# Mutating a nanobody against a Nocardia tautomerase-like protein

The target is a tautomerase cis-CaaD-like domain-containing protein from Nocardia, possibly just one domain of it.

Target sequence: MPLWHIYHPADTYSDQDKQDFARDITALYTKFGLPDFYVVVLFREIDESSIYVAGRPARDTVRIVVEHLARHLDDPDMRRRSTQALNAIMEPYTGGRGLHWEFHTYESPRDLWMIAGQFPPDAGSEAEQAWARAGKPLPLSP

Starting nanobody (VHH): QVQLQESGGGLVQAGGSLRLSCAASGSITDGDQAGWYRQAPGKQREFVAISYEDIKKYAGSVKGRFTISRDNAKNTVYLQMNSLEPEDTAVYYCNVKKGNYEYWGQGTQVTVSA

This is the structural model for those sequences.
């Protein structure tokens, strides 16, 4: 499950911006066959008096944390390419608006992840494809 | 060092089309980010379009009217601009990010008359 925490000051993103940004993020993952409901985006508004960079109060700063549950890239070149793809998705909403911004990605093991009380099916399995078509978790049958 | 040179700007009537080109002096690959930005007089530079591998993203104001593309064999980035409006009047800048370095062209003027 891709989990995105987008920490931003008040008045950085309109409701339309949030909708557009979340759609762009979701499309990145669904083109590789992931169910769309795996993608969770949390916009986390932070009071500007609570954001510090270089030991100073910071305005117009966005910090993004991306967690890839059950995804593990071992090859450093593939990691860099994945990171560049995330950067390209973020650019219209960050650097393209002249904001100071930074992000990083971390990965978590699949066996520490549940959806609706179930361990999700294996990546690329018929069961996962069925979840993708349904747009929701389905009971897994023996 | 990569040098970027934009071309294809000019004067066009509203509803018209233009195709901007950005020629790079060095190699551009799908692993390099290419983009277009624009700046109208008295305004800050704004994002127009970005391309990285198979990812293409556009500013909301140009979505559906503009298309970014590239020909890596010719080290060239394009912006096809259709259904132009007076609000599209600006200097258009090509941008390439290659590794840790960012390169900008000098810009090409696009003027859309009513």
């Amino acid at each position: 499950m891709p989990l995105w925490h987008i920490y931003h000051p008040a008045d950085t993103y309109s409701d339309q911006d949030k909708q557009d940004f979340a759609r762009d993020i979701t499309a990145l993952y669904t083109k590789f066959g992931l169910p769309d409901f795996y993608v969770v985006v949390l916009f986390r508004e932070i009071d500007e008096s609570s954001i510090y960079v270089a030991g100073r109060p910071a305005r117009d700063t966005v910090r993004i944390v991306v967690e890839h549950l059950a995804r593990h890239l071992d090859d450093p070149d593939m990691r860099r390419r994945s990171t560049q793809a995330l950067n390209a998705i973020m650019e219209p909403y960050t650097g393209g608006r002249g904001l100071h911004w930074e992000f990083h990605t971390y990965e978590s093991p699949r066996d520490l992840w549940m959806i609706a009380g179930q361990f999700p099916p294996d990546a690329g399995s018929e069961a996962e494809q069925a979840w993708a078509r349904a747009g929701k978790p389905l009971p897994l049958s023996p | 060092q990569v040098q970027l040179q934009e071309s294809g700007g000019g004067l066009v009537q509203a509803g018209g089309s233009l195709r901007l080109s950005c020629a790079a002096s060095g190699s551009i690959t799908d692993g390099d980010q290419a983009g277009w930005y624009r700046q109208a007089p008295g305004k800050q530079r704004e994002f127009v379009a970005i391309s990285y591998e198979d990812i293409k993203k556009y500013a909301g104001s140009v979505k559906g009217r503009f298309t970014i593309s590239r020909d890596n064999a010719k080290n060239t980035v394009y912006l096809q601009m259709n259904s132009l409006e007076p609000e599209d009047t600006a200097v258009y800048y090509c941008n390439v990010k290659k590794g840790n370095y960012e390169y900008w062209g000098q810009g090409t003027q696009v003027t859309v008359s009513a």

The site lies on the target's helices. A85, A88, I89 and P92 form a nonpolar patch, accompanied by polar Q84 and N87 and charged D24, K31, D77, R81 and E91. The nanobody meets this surface mainly through CDR2, with further contacts from CDR1 and the framework.

All structures and binding effects here come from computation and would need to be confirmed in the lab. Each trial mutates the parent sequence, meaning the best nanobody so far, and is compared with it. Numbering is sequential along each chain and follows no antibody scheme.

## Trial 1: D54M

D54M, in CDR2, gives a large predicted loss. The parent's aspartate forms a salt bridge with target K31, whereas the methionine variant cannot be placed reliably on the target. Methionine has no charge to offer the lysine, which probably accounts for the loss.

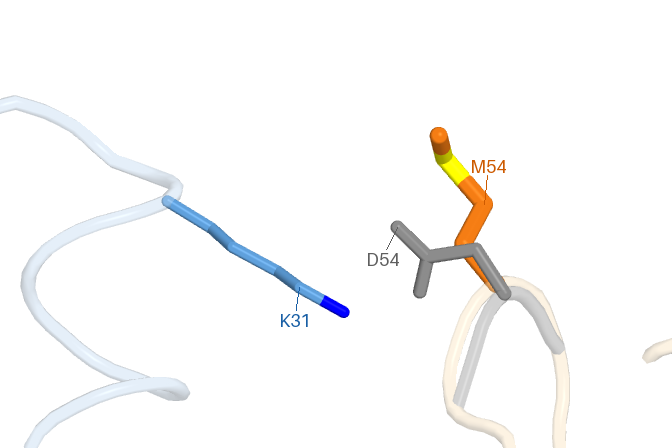
D54M beside target K31, with the old side chain in gray, the new one in orange and the target in blue. Dashes in these pictures mark polar contacts in a single prediction; the discussion ignores those that don't recur across predictions.

## Trial 2: E102Q

The CDR3 mutation E102Q is predicted to be tolerated, with no real gain. Neither glutamate nor glutamine keeps a consistent contact with the target, so this charge seems to matter little. The parent sequence stays as it is.

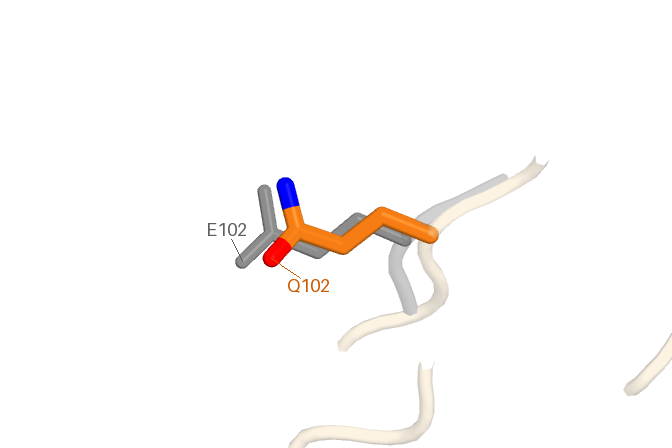
E102Q, with no target residue near enough to draw.

## Trial 3: G31D

With G31D in CDR1, predicted binding is essentially unchanged. The glycine's backbone hydrogen bond to target Q84 goes, and the aspartate only grazes target R81 and Q84. Framework F47 gains a backbone hydrogen bond with target G96, which may compensate. The mutation is not kept.

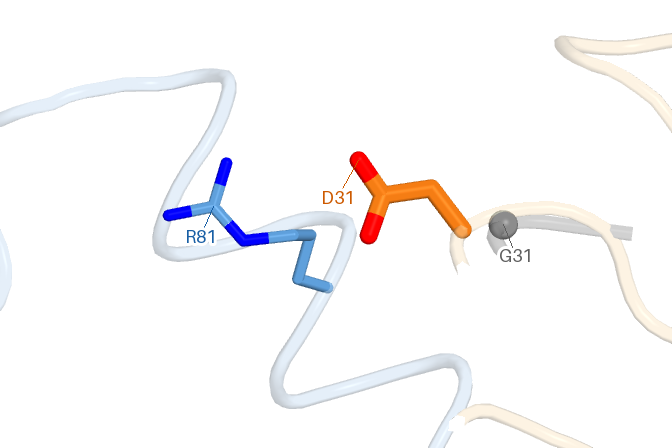
G31D next to target R81.

## Trial 4: D54Q

The modelled interface deteriorates with D54Q. Glutamine can form hydrogen bonds, but it cannot reproduce the aspartate's salt bridge with target K31, and no dependable binding arrangement emerges. Together with D54M, this suggests that the position needs a negative charge, perhaps on a short side chain.

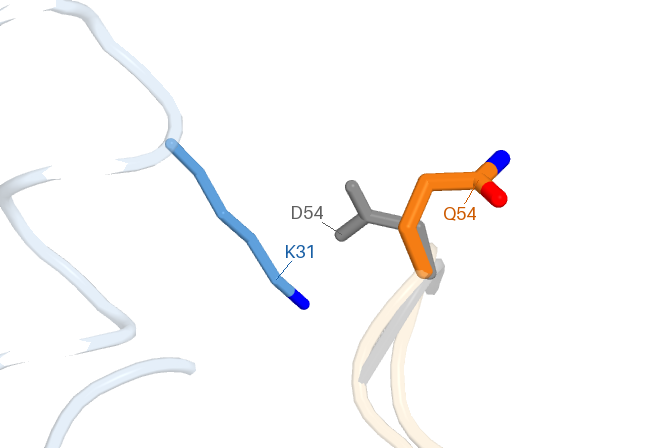
D54Q and target K31.

## Trial 5: I55L

I55L, in CDR2, is predicted to be severely damaging. Isoleucine rests against target A85 and I89, while leucine leaves the nanobody's placement uncertain. The two side chains have the same size and similar hydrophobicity but branch at different carbons, so shape may be what matters here.

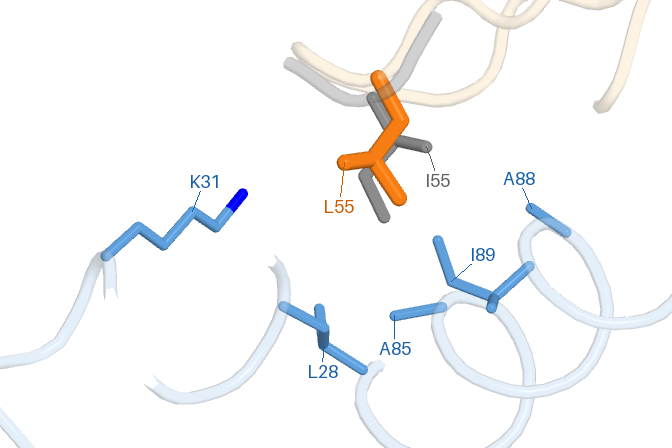
I55L among target L28, K31, A85, A88 and I89.

## Trial 6: I50L and Y52R

Combining I50L and Y52R in CDR2 brings a large predicted loss. In the parent, I50 lies against target A88 and E91. Its neighbour Y52 covers target Q84 and A85 and hydrogen bonds to Q84 and the R81 backbone. The variant has no convincing docked position. Trading a ring for a positive charge near target R81 could be responsible, but the two mutations cannot be separated.

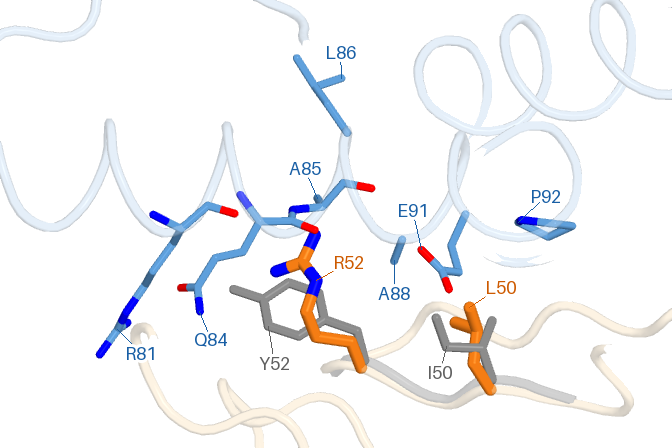
I50L and Y52R laid onto the parent's pose, near target R81, Q84, A85, A88 and E91.

## Trial 7: Y52K and D54K

Y52K with D54K makes the modelled interface deteriorate sharply. The pair removes both the ring lying on target Q84 and A85 and the acid paired with target K31, and the complex can no longer be modelled with confidence. The new lysines may also be repelled by target K31 and R81.

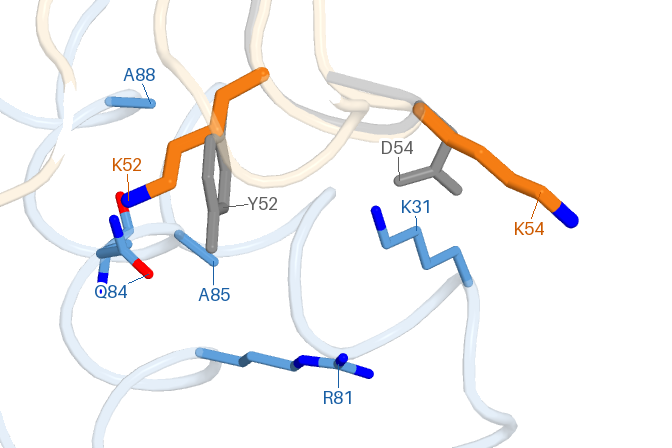
Y52K and D54K superimposed on the parent's pose, with target K31, R81, Q84, A85 and A88.

## Trial 8: E53Q

E53Q, also in CDR2, produces a large predicted loss. The glutamate only brushes target R81, yet the glutamine variant finds no reliable fit. So faint a contact does not explain the result, although longer-range attraction to the arginine could play a part.

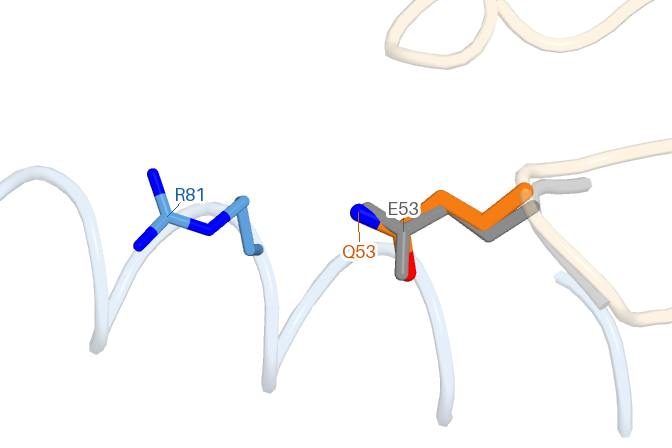
E53Q beside target R81.

## Trial 9: Y52H and I55D

Together, Y52H and I55D are predicted to be highly damaging. The parent's tyrosine and isoleucine cover target Q84, A85 and I89 between them, while the variant's binding position is unresolved. Histidine offers a smaller ring, and aspartate brings charge to a nonpolar patch, so either could be at fault. The starting nanobody remains the parent sequence.

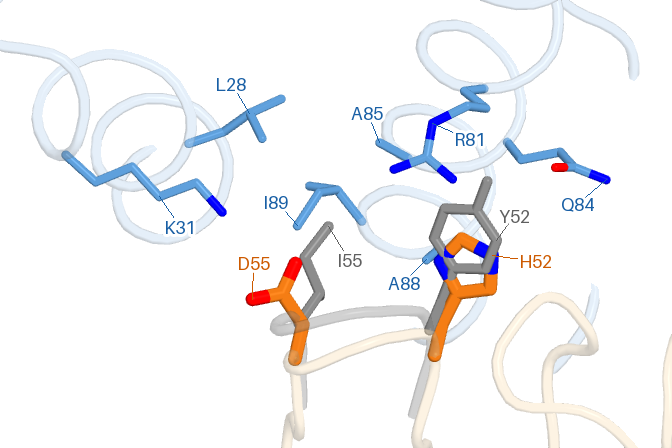
Y52H and I55D with nearby target residues, including R81, Q84, A85 and I89.

## Trial 10: I50L and G99D

I50L with the CDR3 mutation G99D gives a predicted gain, and both enter the parent sequence. Leucine sits against target A88 and E91 just as isoleucine does, and nanobody position 99 makes no lasting contact before or after.

Elsewhere, framework F47 gains a backbone hydrogen bond with target G96. Nanobody G31 and Q33 lose their hydrogen bonds to target Q84 and N87, and nanobody I55 loses touch with target I89. These shifts offer no clear explanation, and neither mutation can be credited alone.

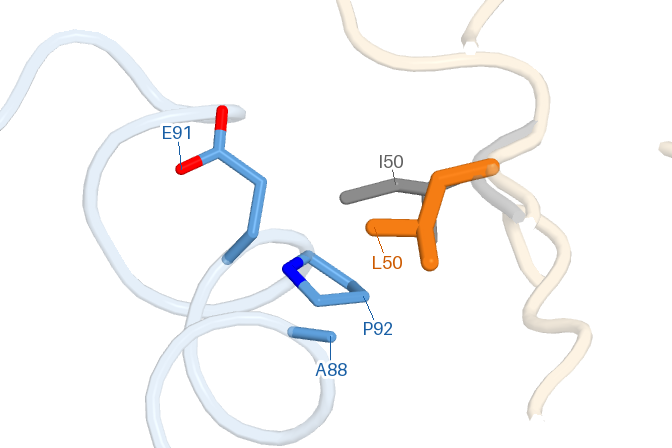
I50L against target A88, E91 and P92.

## Trial 11: G31R and Y52F

The modelled interface improves with G31R and Y52F, and both are carried forward. The arginine forms a salt bridge with target D77 and lies against target R81, despite their like charges. Phenylalanine gives up the tyrosine's hydrogen bonds but stays on target Q84, A85 and A88, suggesting that the hydroxyl is dispensable.

Nanobody E53 also gains a salt bridge with target R81, and its I55 and K57 pick up contacts with target I89 and P92, respectively. Nanobody K97 loses a salt bridge with target E91. The gain could come from either mutation or both.

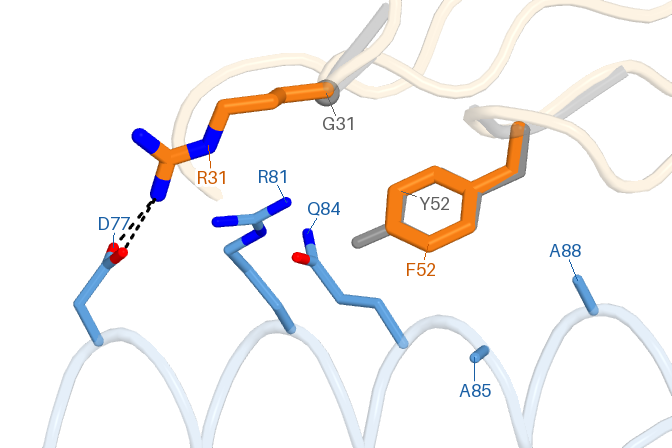
G31R and Y52F with target D77, R81, Q84, A85 and A88.

## Trial 12: K57M

K57M, in CDR2, is predicted to be advantageous and joins the parent sequence. Methionine loses the lysine's salt bridge with target D24, but still touches D24 and P92 and adds target I89, which nanobody I55 no longer contacts. A flexible nonpolar side chain may suit this partly hydrophobic spot better than a charge that must shed water to fit.

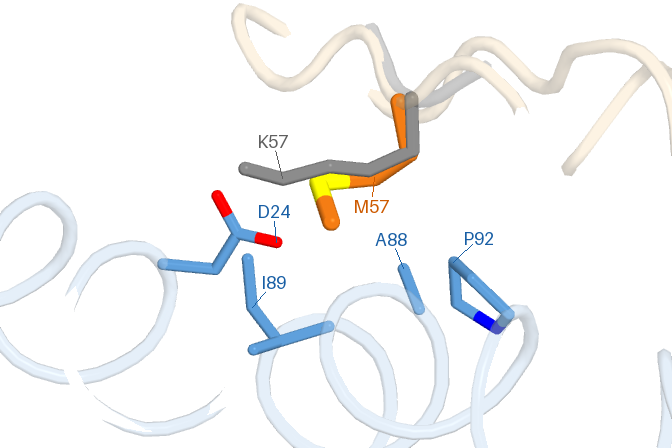
K57M among target D24, A88, I89 and P92.

## Trial 13: F52L and K97R

F52L and the CDR3 mutation K97R leave predicted binding about level, and neither is kept. Leucine retains the ring's contact with target Q84 but loses A85. Arginine forms a salt bridge with target E91, which the lysine only skims. Lost packing and a new charge pair may cancel, or both may matter little.

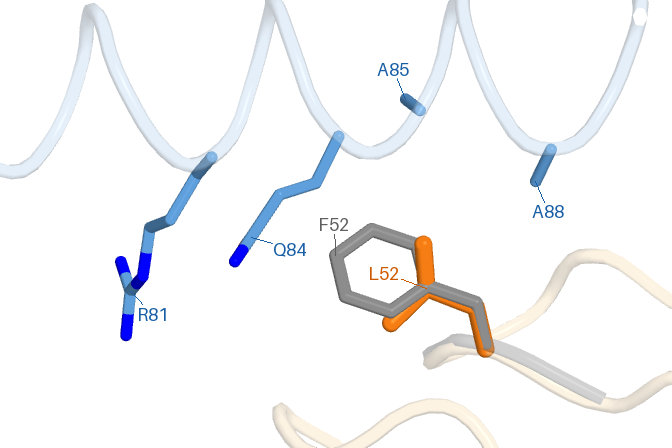
F52L near target R81, Q84, A85 and A88.

## Trial 14: R31H and I55M

A predicted loss follows R31H with I55M, so both are dropped. Histidine stays against target R81 but lacks the arginine's salt bridge with target D77. Methionine keeps the isoleucine's contact with target A85 and adds I89. A shape preference at nanobody position 55 would agree with I55L, though R31H may contribute too.

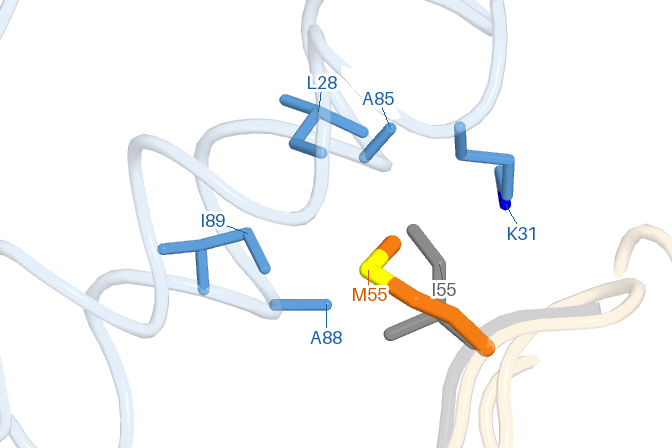
I55M with target L28, K31, A85, A88 and I89.

## Trial 15: R31S

R31S is predicted to be tolerated without benefit, and the parent keeps its arginine. Serine loses both the salt bridge with target D77 and the contact with target R81, making only a glancing approach to target Q84. The arginine apparently adds little overall, perhaps because repulsion from R81 offsets attraction to D77.

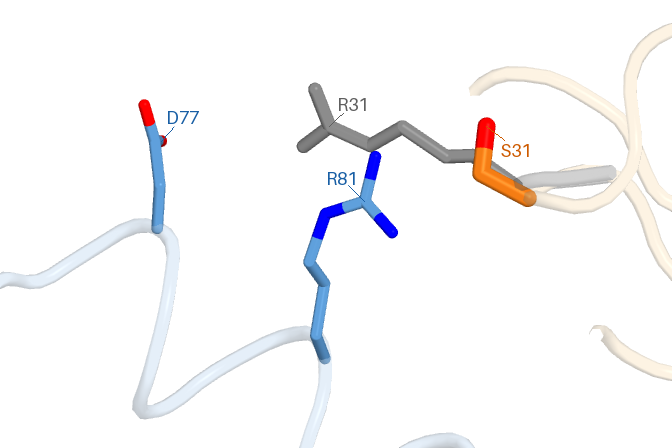
R31S beside target D77 and R81.

## Trial 16: R31F and L50I

R31F and the reversion L50I are predicted to be damaging together, and neither is adopted. Phenylalanine gives up the arginine's contacts and finds no stable replacement, while isoleucine touches target A88 and E91 as leucine does. Since serine can replace the arginine, a preference for leucine at nanobody position 50 is plausible, but the bulky phenylalanine may carry its own cost.

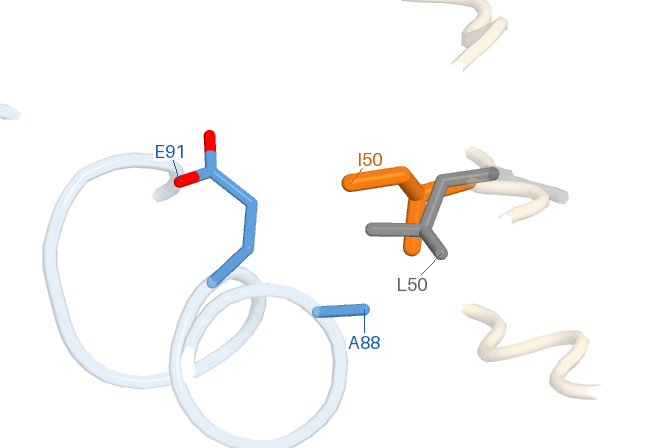
L50I against target A88 and E91.

## The resulting nanobody

The best design comes from trial 12 and carries G31R, I50L, Y52F, K57M and G99D. It shows a large predicted gain over the start, and its interface is modelled with confidence.

Final sequence: QVQLQESGGGLVQAGGSLRLSCAASGSITDRDQAGWYRQAPGKQREFVALSFEDIKMYAGSVKGRFTISRDNAKNTVYLQMNSLEPEDTAVYYCNVKKDNYEYWGQGTQVTVSA

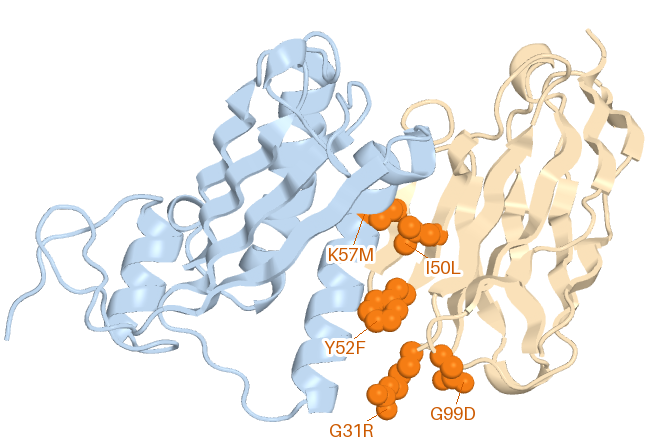
The whole final complex, with the target in pale blue, the nanobody in pale orange and the side chains that differ from the start as orange spheres.

## What this target wants from a binder

The predictions favor a CDR2 that lays nonpolar side chains along the target's helical surface. Nanobody L50 covers target A88 and E91, F52 covers target Q84 and A85, I55 meets target A85, and M57 reaches target D24, I89 and P92. Of the retained mutations, only K57M shows a predicted gain in isolation. In the framework, Y37 hydrogen bonds to target E91 and F47 rests on target E91, P92 and G96, though no trial tests either position.

The predictions also favor acids at nanobody positions 53 and 54, near target R81 and K31. Neutralizing either is predicted to damage the starting design, although the D54 salt bridge is not among the final contacts. Nanobody positions 31 and 102 look more permissive, with R31S and E102Q making little difference.

The changes to avoid are removing those CDR2 acids and replacing I55, even with leucine. Arginine, lysine and histidine at nanobody position 52 also deserve caution, though each appears only alongside another mutation. Overall, the models prefer a well-fitted hydrophobic CDR2 that keeps its negative charges, and an extra salt bridge does not necessarily improve predicted binding.